Side-chain replacements in a minibinder against an Arthrobacter FadR/GntR regulator

The target is a FadR/GntR family transcriptional regulator from an unclassified Arthrobacter.

Target sequence: MNRFVDRRLLFECAVTHYATLNATAEQLDELDRLMHEMAESSDWSDYHQADEQFRHLVGTASGLGTAVDAYHDTLAELYEHFIPNPIEMLHKSNCHHVTLVAALRTGDGNEAVDIARKHVDVLHLTMFMGLAKGGAKARTSDG

Starting binder sequence: QSRIEEFEEQLDKFWEQYQKQLEKIINGEKDPVKNYEAQYKLRKEYYDKMYAFFKAETAKLKQ

A model of the two together, with the target as the first chain:
């Protein structure tokens, strides 16, 4: 499992880096729409569907070829192992989407890579540690 | 070969090298604490090298 997260980190950094160079205004507007859809979502399934579309679009916006395929294949494998999370945790992850879109609009490739890393750290905690309602992560590690 | 294709080849090689090193630790170190520490150290090096790689790529693309 950790290897899929490490693989996602590499290819997500690659596609987000190139998306800062190649994303069109239209693609950035659609990313904004998806992140607002996630922010307003009260259901894990709706959030996840919008997040999947968001990640797929970031890959497309990169203009890369085989790296996009690798990214989407890695996401598909990780999504098979996702455990539904409390919506509050998903909304915290959406903060990373907000800052990512801002980095894409400014063209800051280094910031985009740093944001992708922070998001993967949250993903690692939520996927492997599992969250019971009122679990230790929810009570001790929220910053 | 385009610049994108060369970048993507470098990504694949970067991943393959990391994967081989990681598998050696997973399969070779039986002590759980030492296994964790070795993986943690390797992952930190992987992240550091990755960020350096992307910074270098940013410099190439802005020229």
């Amino acid at each position: 499992m950790n290897r899929f997260v490490d693989r996602r980190l590499l290819f997500e950094c690659a596609v987000t880096h190139y998306a800062t160079l190649n994303a069109t205004a239209e693609q950035l507007d659609e990313l904004d729409r998806l992140m607002h859809e996630m922010a307003e979502s009260s259901d894990w399934s709706d959030y996840h569907q919008a997040d999947e579309q968001f990640r797929h679009l970031v890959g497309t916006a990169s203009g890369l070829g085989t790296a996009v395929d690798a990214y989407h294949d890695t996401l598909a494998e990780l999504y098979e192992h996702f455990i539904p999370n409390p919506i509050e945790m998903l909304h915290k992850s959406n903060c990373h989407h907000v800052t990512l879109v801002a980095a894409l609009r400014t063209g800051d490739g280094n910031e985009a890579v740093d944001i992708a890393r922070k998001h993967v750290d949250v993903l690692h905690l939520t996927m492997f540690m599992g969250l019971a309602k009122g679990g230790a992560k929810a009570r001790t590690s929220d910053g | 070969q385009s610049r994108i294709e060369e970048f993507e080849e470098q990504l694949d090689k970067f991943w393959e090298q990391y994967q081989k090193q990681l598998e050696k630790i997973i399969n070779g170190e039986k002590d759980p604490v030492k296994n964790y520490e070795a993986q943690y150290k390797l992952r930190k090096e992987y992240y550091d090298k990755m960020y350096a790689f992307f910074k270098a790529e940013t410099a190439k693309l802005k020229q």

All structures and binding outcomes described here are computed predictions, with no affinity measurements behind them.

The starting binder is the first template, and the first variant is Y18F+L22F+Y51I. Binder Y18 hydrogen-bonds to target D6, L22 grazes target R3, and Y51 lies against target V113 and R117. The variant ranks about level with the template and is not kept. F18 loses the hydrogen bond, F22 rests on R3, and I51 retains both partners. Added contacts, including those of binder R43 and Y47 with target H124, may offset the lost bond.

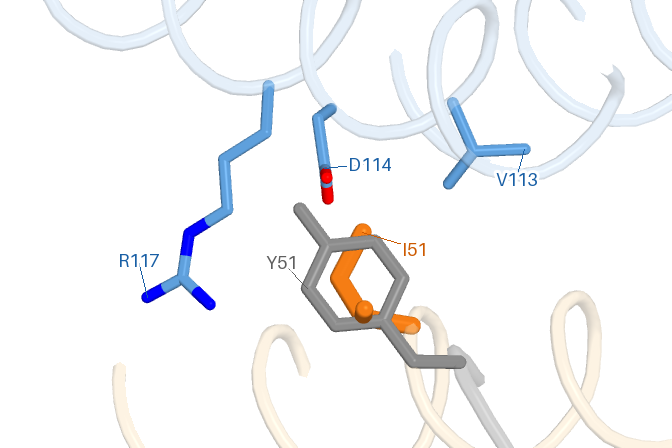
Y51I beside target V113, D114 and R117, with the old side chain gray, the new one orange and target residues blue. Here and below, any dashes link polar atoms that lie close in one sampled model; a bond that most other predictions lack is treated as absent in the text.

Y18F+Y47W+F54N replaces both tyrosines that hydrogen-bond to target D6, along with a phenylalanine covering target L10, C13, A14, H17 and V113. It is predicted to bind more weakly. W47 reaches target R117, D121 and H124, but both tyrosine bonds are gone and N54 touches only H17 and V113. A small polar amide probably suits this largely nonpolar patch poorly, although its effect is not isolated.

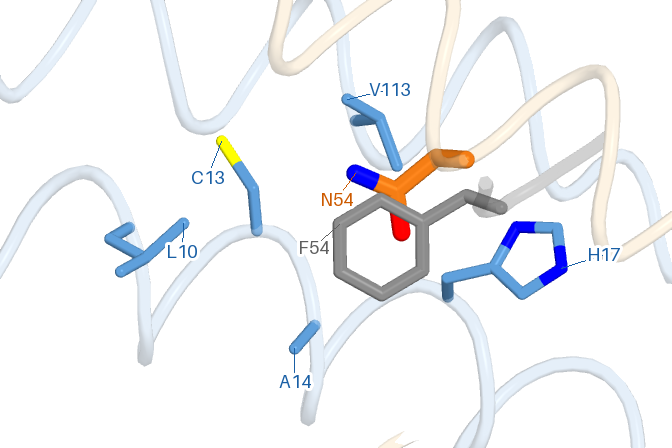
F54N with target L10, C13, A14, H17 and V113.

In E8N+T58A+L61A, the outgoing E8 hydrogen-bonds to the backbone of target G65, T66 and A67, T58 bonds to target H17, and L61 touches target L21. The variant ranks lower. N8 bonds only to target T66 and the L64 backbone, A58 trades H17 for target G109 and N110, and A61 still meets L21. Glutamate suits the exposed backbone NH groups at the start of a helix, so losing this cap on the target may contribute.

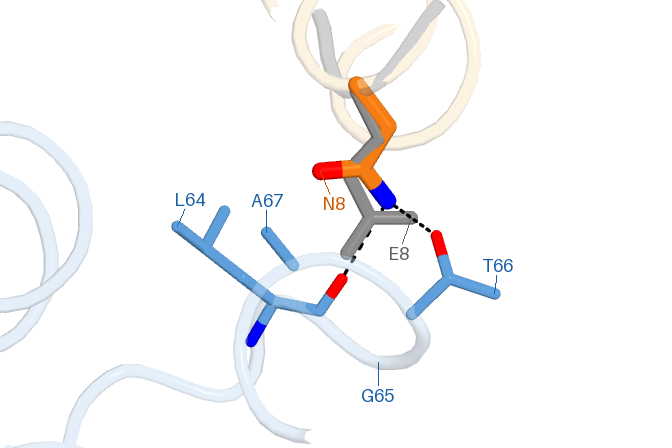
E8N with target L64, G65, T66 and A67.

F7V+F14W+T58L alters the binder's contacts with target A14, Y18 and L64 (from F7), L10 (from F14) and H17 (from T58). The combination is expected to hurt greatly. No reliable binding arrangement emerges, so there are no new contacts to interpret and no single replacement can be blamed.

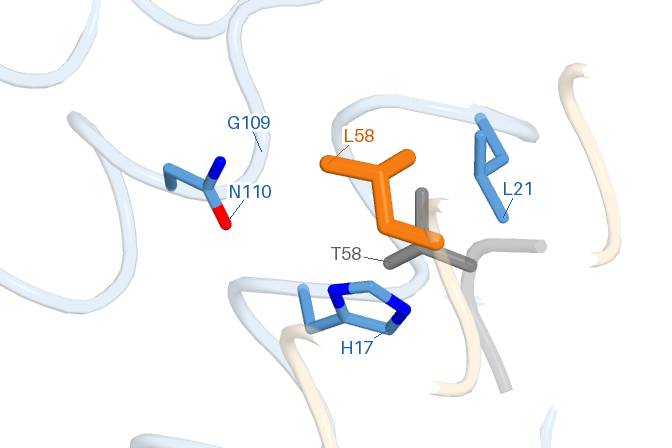
T58L with target H17, L21, G109 and N110.

Y51K alone exchanges the ring lying on target V113 and R117 for a positive side chain. It is predicted to be harmless, and the template stays. K51 forms a salt bridge with target D114. Binder R43 switches its salt bridge from target D6 to D121, Y36 gains target H124 and L125, and Y47 leaves target D6 and L9. These gains and losses appear to cancel.

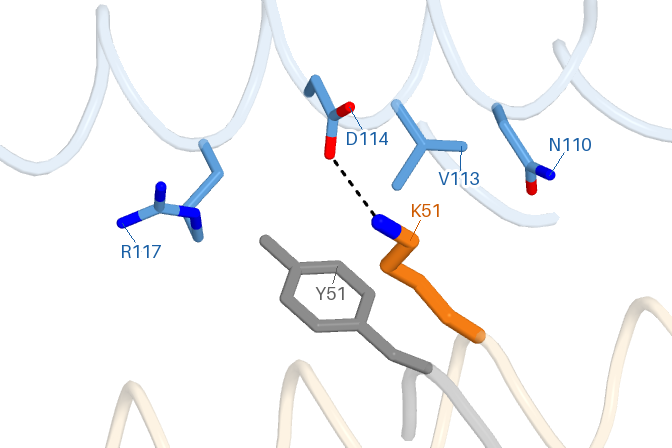
Y51K with target N110, V113, D114 and R117.

I4M+E8R+R43K replaces the isoleucine touching target L64, the glutamate capping target G65 to A67, and the arginine paired with target D6. The variant is far inferior by the score and cannot be placed on the target with confidence. Arginine cannot accept the backbone hydrogen bonds that glutamate does, which is one plausible cause among the three replacements.

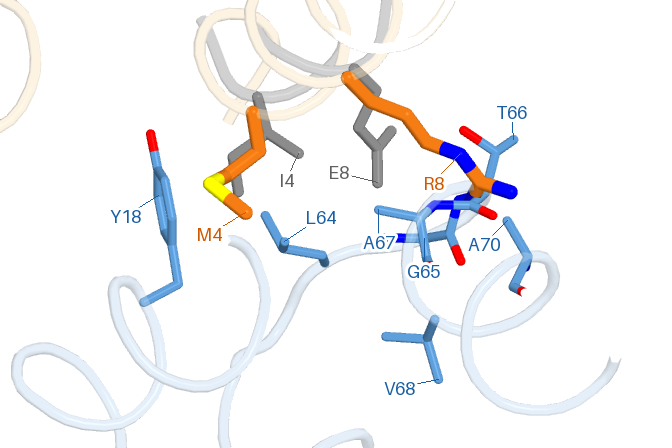
E8R and I4M, overlaid on the template's pose, with target Y18, L64, G65, T66, A67, V68 and A70.

E8D+Y51M+T58E shortens the capping residue and changes the partners of target V113 and R117 (Y51) and H17 (T58). Predicted binding weakens. D8 bonds to the backbone of target G65 and T66 but misses A67, while M51 preserves the tyrosine's contacts. E58 keeps the H17 bond and adds one to the target G109 backbone, but sits near the negative target D108. Either the shorter cap or this repulsion could be responsible.

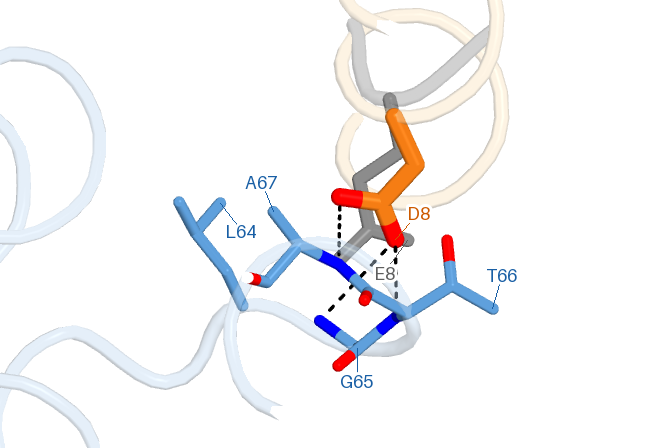
E8D with target L64, G65, T66 and A67.

F7I removes the binder ring that meets target A14, Y18 and L64. The replacement is predicted to be harmful. Of those residues, I7 reaches only Y18, and binder F54 exchanges target L10 for target Y18. The smaller, branched side chain probably leaves this hydrophobic site underfilled.

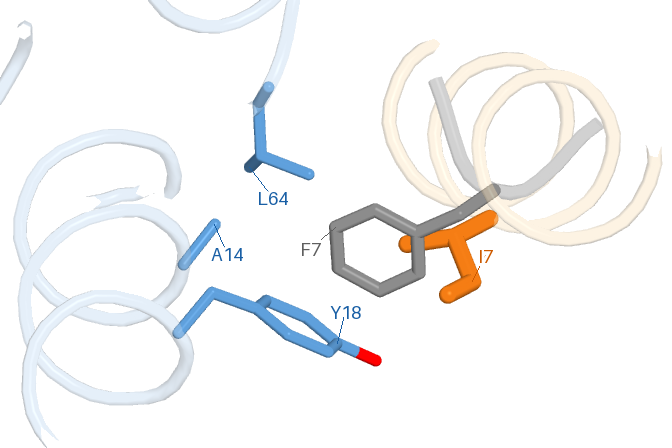
F7I with target A14, Y18 and L64.

F7I+Y47E+Y51K combines the two single replacements with a change at Y47, which bonds to target D6 and touches target L9. It ranks higher and becomes the template. E47 forms a salt bridge with target R117, and K51 forms one with target D114, perhaps easing the repulsion between D114 and E47. I7 again touches only target Y18. The binder shifts: Y36 gains target H124 and L125, W15 takes over target L10 from L11 and F14, and R43 loses its bridge to D6. Since neither F7I nor Y51K helps alone, the gain likely depends on Y47E, possibly through complementary charges shared with K51.

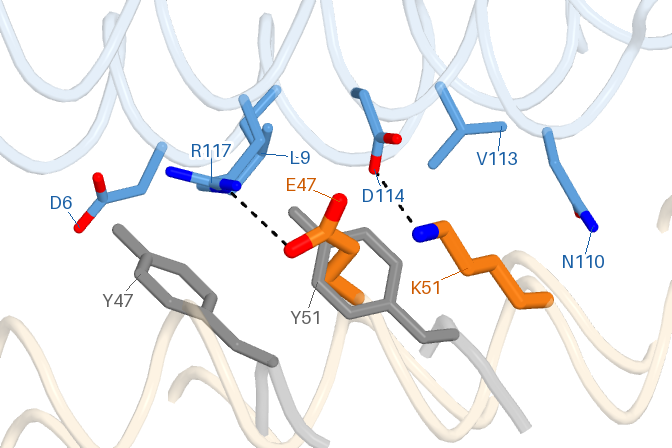
Y47E and Y51K with target D6, L9, N110, V113, D114 and R117.

On this template, E6I replaces a glutamate in the binder's first helix that has no lasting contact with the target. The variant is predicted to bind more tightly and is carried forward as the template. I6 also stays clear of the target, and binder R43 loses a hydrogen bond to target H124. The contacts do not explain the gain.

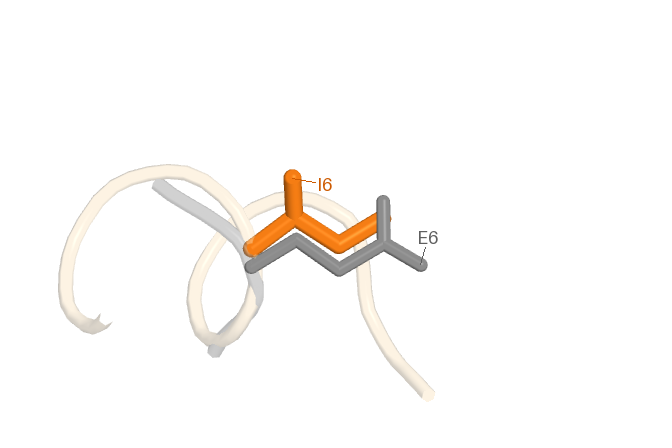
E6I, with no target residue near enough to draw.

W15Y changes the aromatic residue spanning target R3, D6, R7 and L10. This is expected to hurt. Y15 retains R7 and L10 but no longer reaches R3 or D6, while binder Y18 picks up target L9. The larger indole ring probably covers this stretch of target helix more fully.

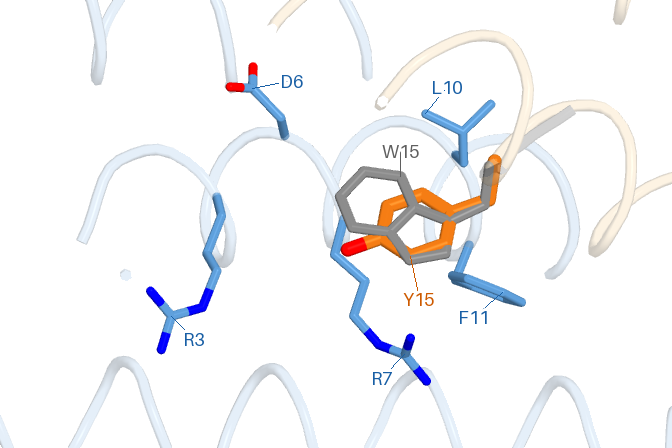
W15Y with target R3, D6, R7, L10 and F11.

R43N replaces a second-helix arginine that now lies along target L9 and H124 and pairs with target D121. The variant ranks far lower, and its position on the target is uncertain. Short, neutral asparagine presumably supplies neither the salt bridge nor the extended nonpolar contact of arginine.

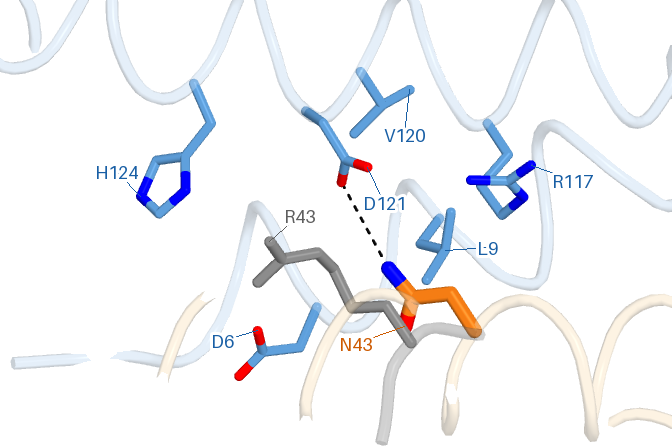
R43N with target D6, L9, R117, V120, D121 and H124.

In L11V+Y36F+F54Y, the original L11 touches target F11 and A14, Y36 touches target H124, L125 and F128, and F54 sits among target C13, A14, H17, Y18 and V113. Much weaker binding is predicted, with no dependable model of the complex. Valine is shorter and less favorable in helices than leucine, and a hydroxyl may crowd position 54, but the three effects cannot be separated.

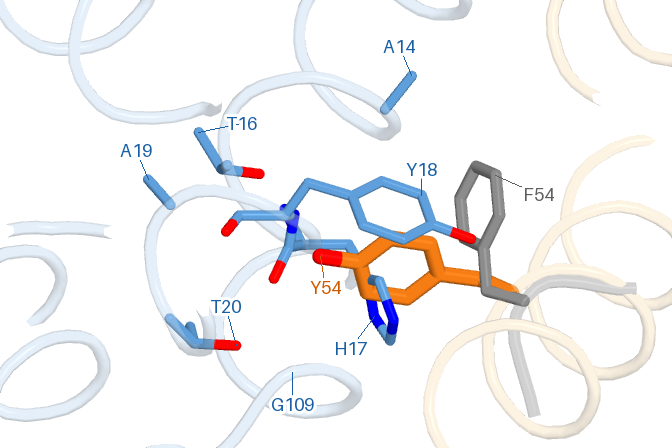
F54Y, overlaid on the template's pose, with target A14, T16, H17, Y18, A19, T20 and G109.

E47D shortens the acid that rests on target V113 and pairs with target R117, close to target D114. The result is inferior by the score. D47 still touches R117 but loses the salt bridge and the V113 contact, while binder L11 regains target L10 and R43 bonds again to target H124. Because the charge is unchanged, reach appears to be what matters.

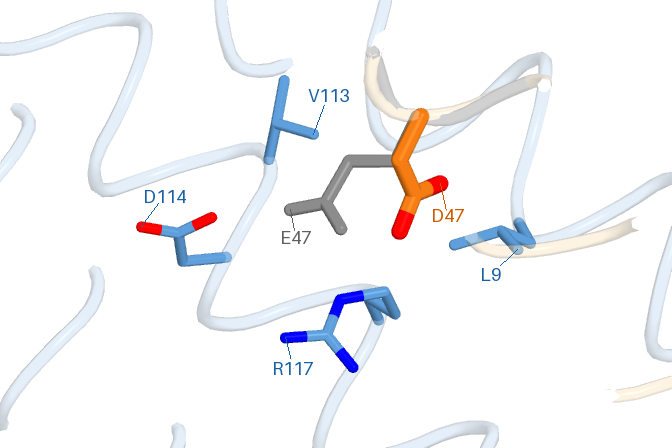
E47D with target L9, V113, D114 and R117.

L11E+Y40F+K44R changes the leucine on target F11 and A14, the tyrosine on target D121, and the lysine beside the like-charged target R117. The set is predicted to be very harmful and yields no trustworthy placement. Burying a carboxylate at the nonpolar site of L11 is a likely cause, though it is not tested alone.

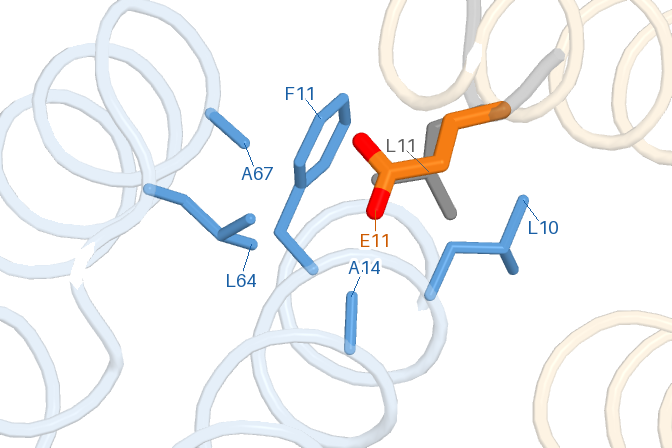
L11E, overlaid on the template's pose, with target L10, F11, A14, L64 and A67.

I7Y puts a ring back where isoleucine touches only target Y18. The ranking is essentially unchanged, and the template is retained. Y7 contacts target A14, Y18 and L64 and hydrogen-bonds to target H17. The binder shifts, so that L11 and F14 recover target L10 and R43 bridges target D6, while W15 leaves L10 and Y36 leaves target H124 and L125. Fuller packing at position 7 seems to be paid for elsewhere.

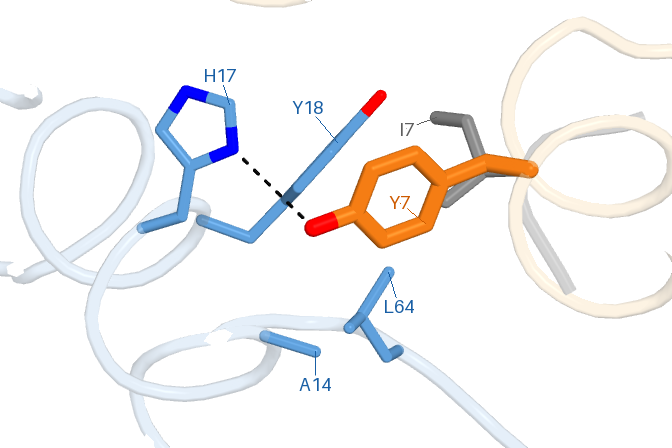
I7Y with target A14, H17, Y18 and L64.

The best design overall is E6I+F7I+Y47E+Y51K, which ranks far higher than the starting binder and has a confidently predicted interface.

Final binder sequence: QSRIEIIEEQLDKFWEQYQKQLEKIINGEKDPVKNYEAQYKLRKEYEDKMKAFFKAETAKLKQ

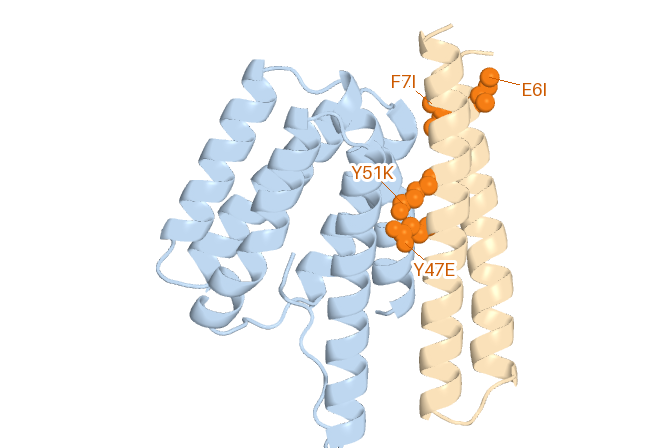
The whole final complex, with the target pale blue, the binder pale orange and the side chains that differ from the start as orange spheres.

On the binder's first helix, the predictions favor glutamate at position 8 to cap target G65 to A67, leucine at 11 against target F11 and A14, and tryptophan at 15 across target R3, D6, R7 and L10. Isoleucine is preferred to glutamate at 6, for reasons the contacts leave open. Position 7 depends on context: isoleucine ranks below phenylalanine in the starting binder but level with tyrosine in the final one.

On the second helix, they favor long charged side chains, with R43 facing target D121 and E47 facing target R117. K51 accompanies E47, although it is neutral alone and in the final model touches target N110 and V113 without the D114 salt bridge. Binder F54 covers the patch around target C13 and A14, T58 bonds to target H17, and Y36 extends the interface to target H124, L125 and F128.

Single replacements argue for avoiding tyrosine at 15, asparagine at 43 and aspartate at 47, each smaller than the favored residue. With less certainty, because the evidence comes from combined replacements, the predictions also disfavor a shortened or positive residue at 8, a smaller or charged one at 11, and added polarity at 54.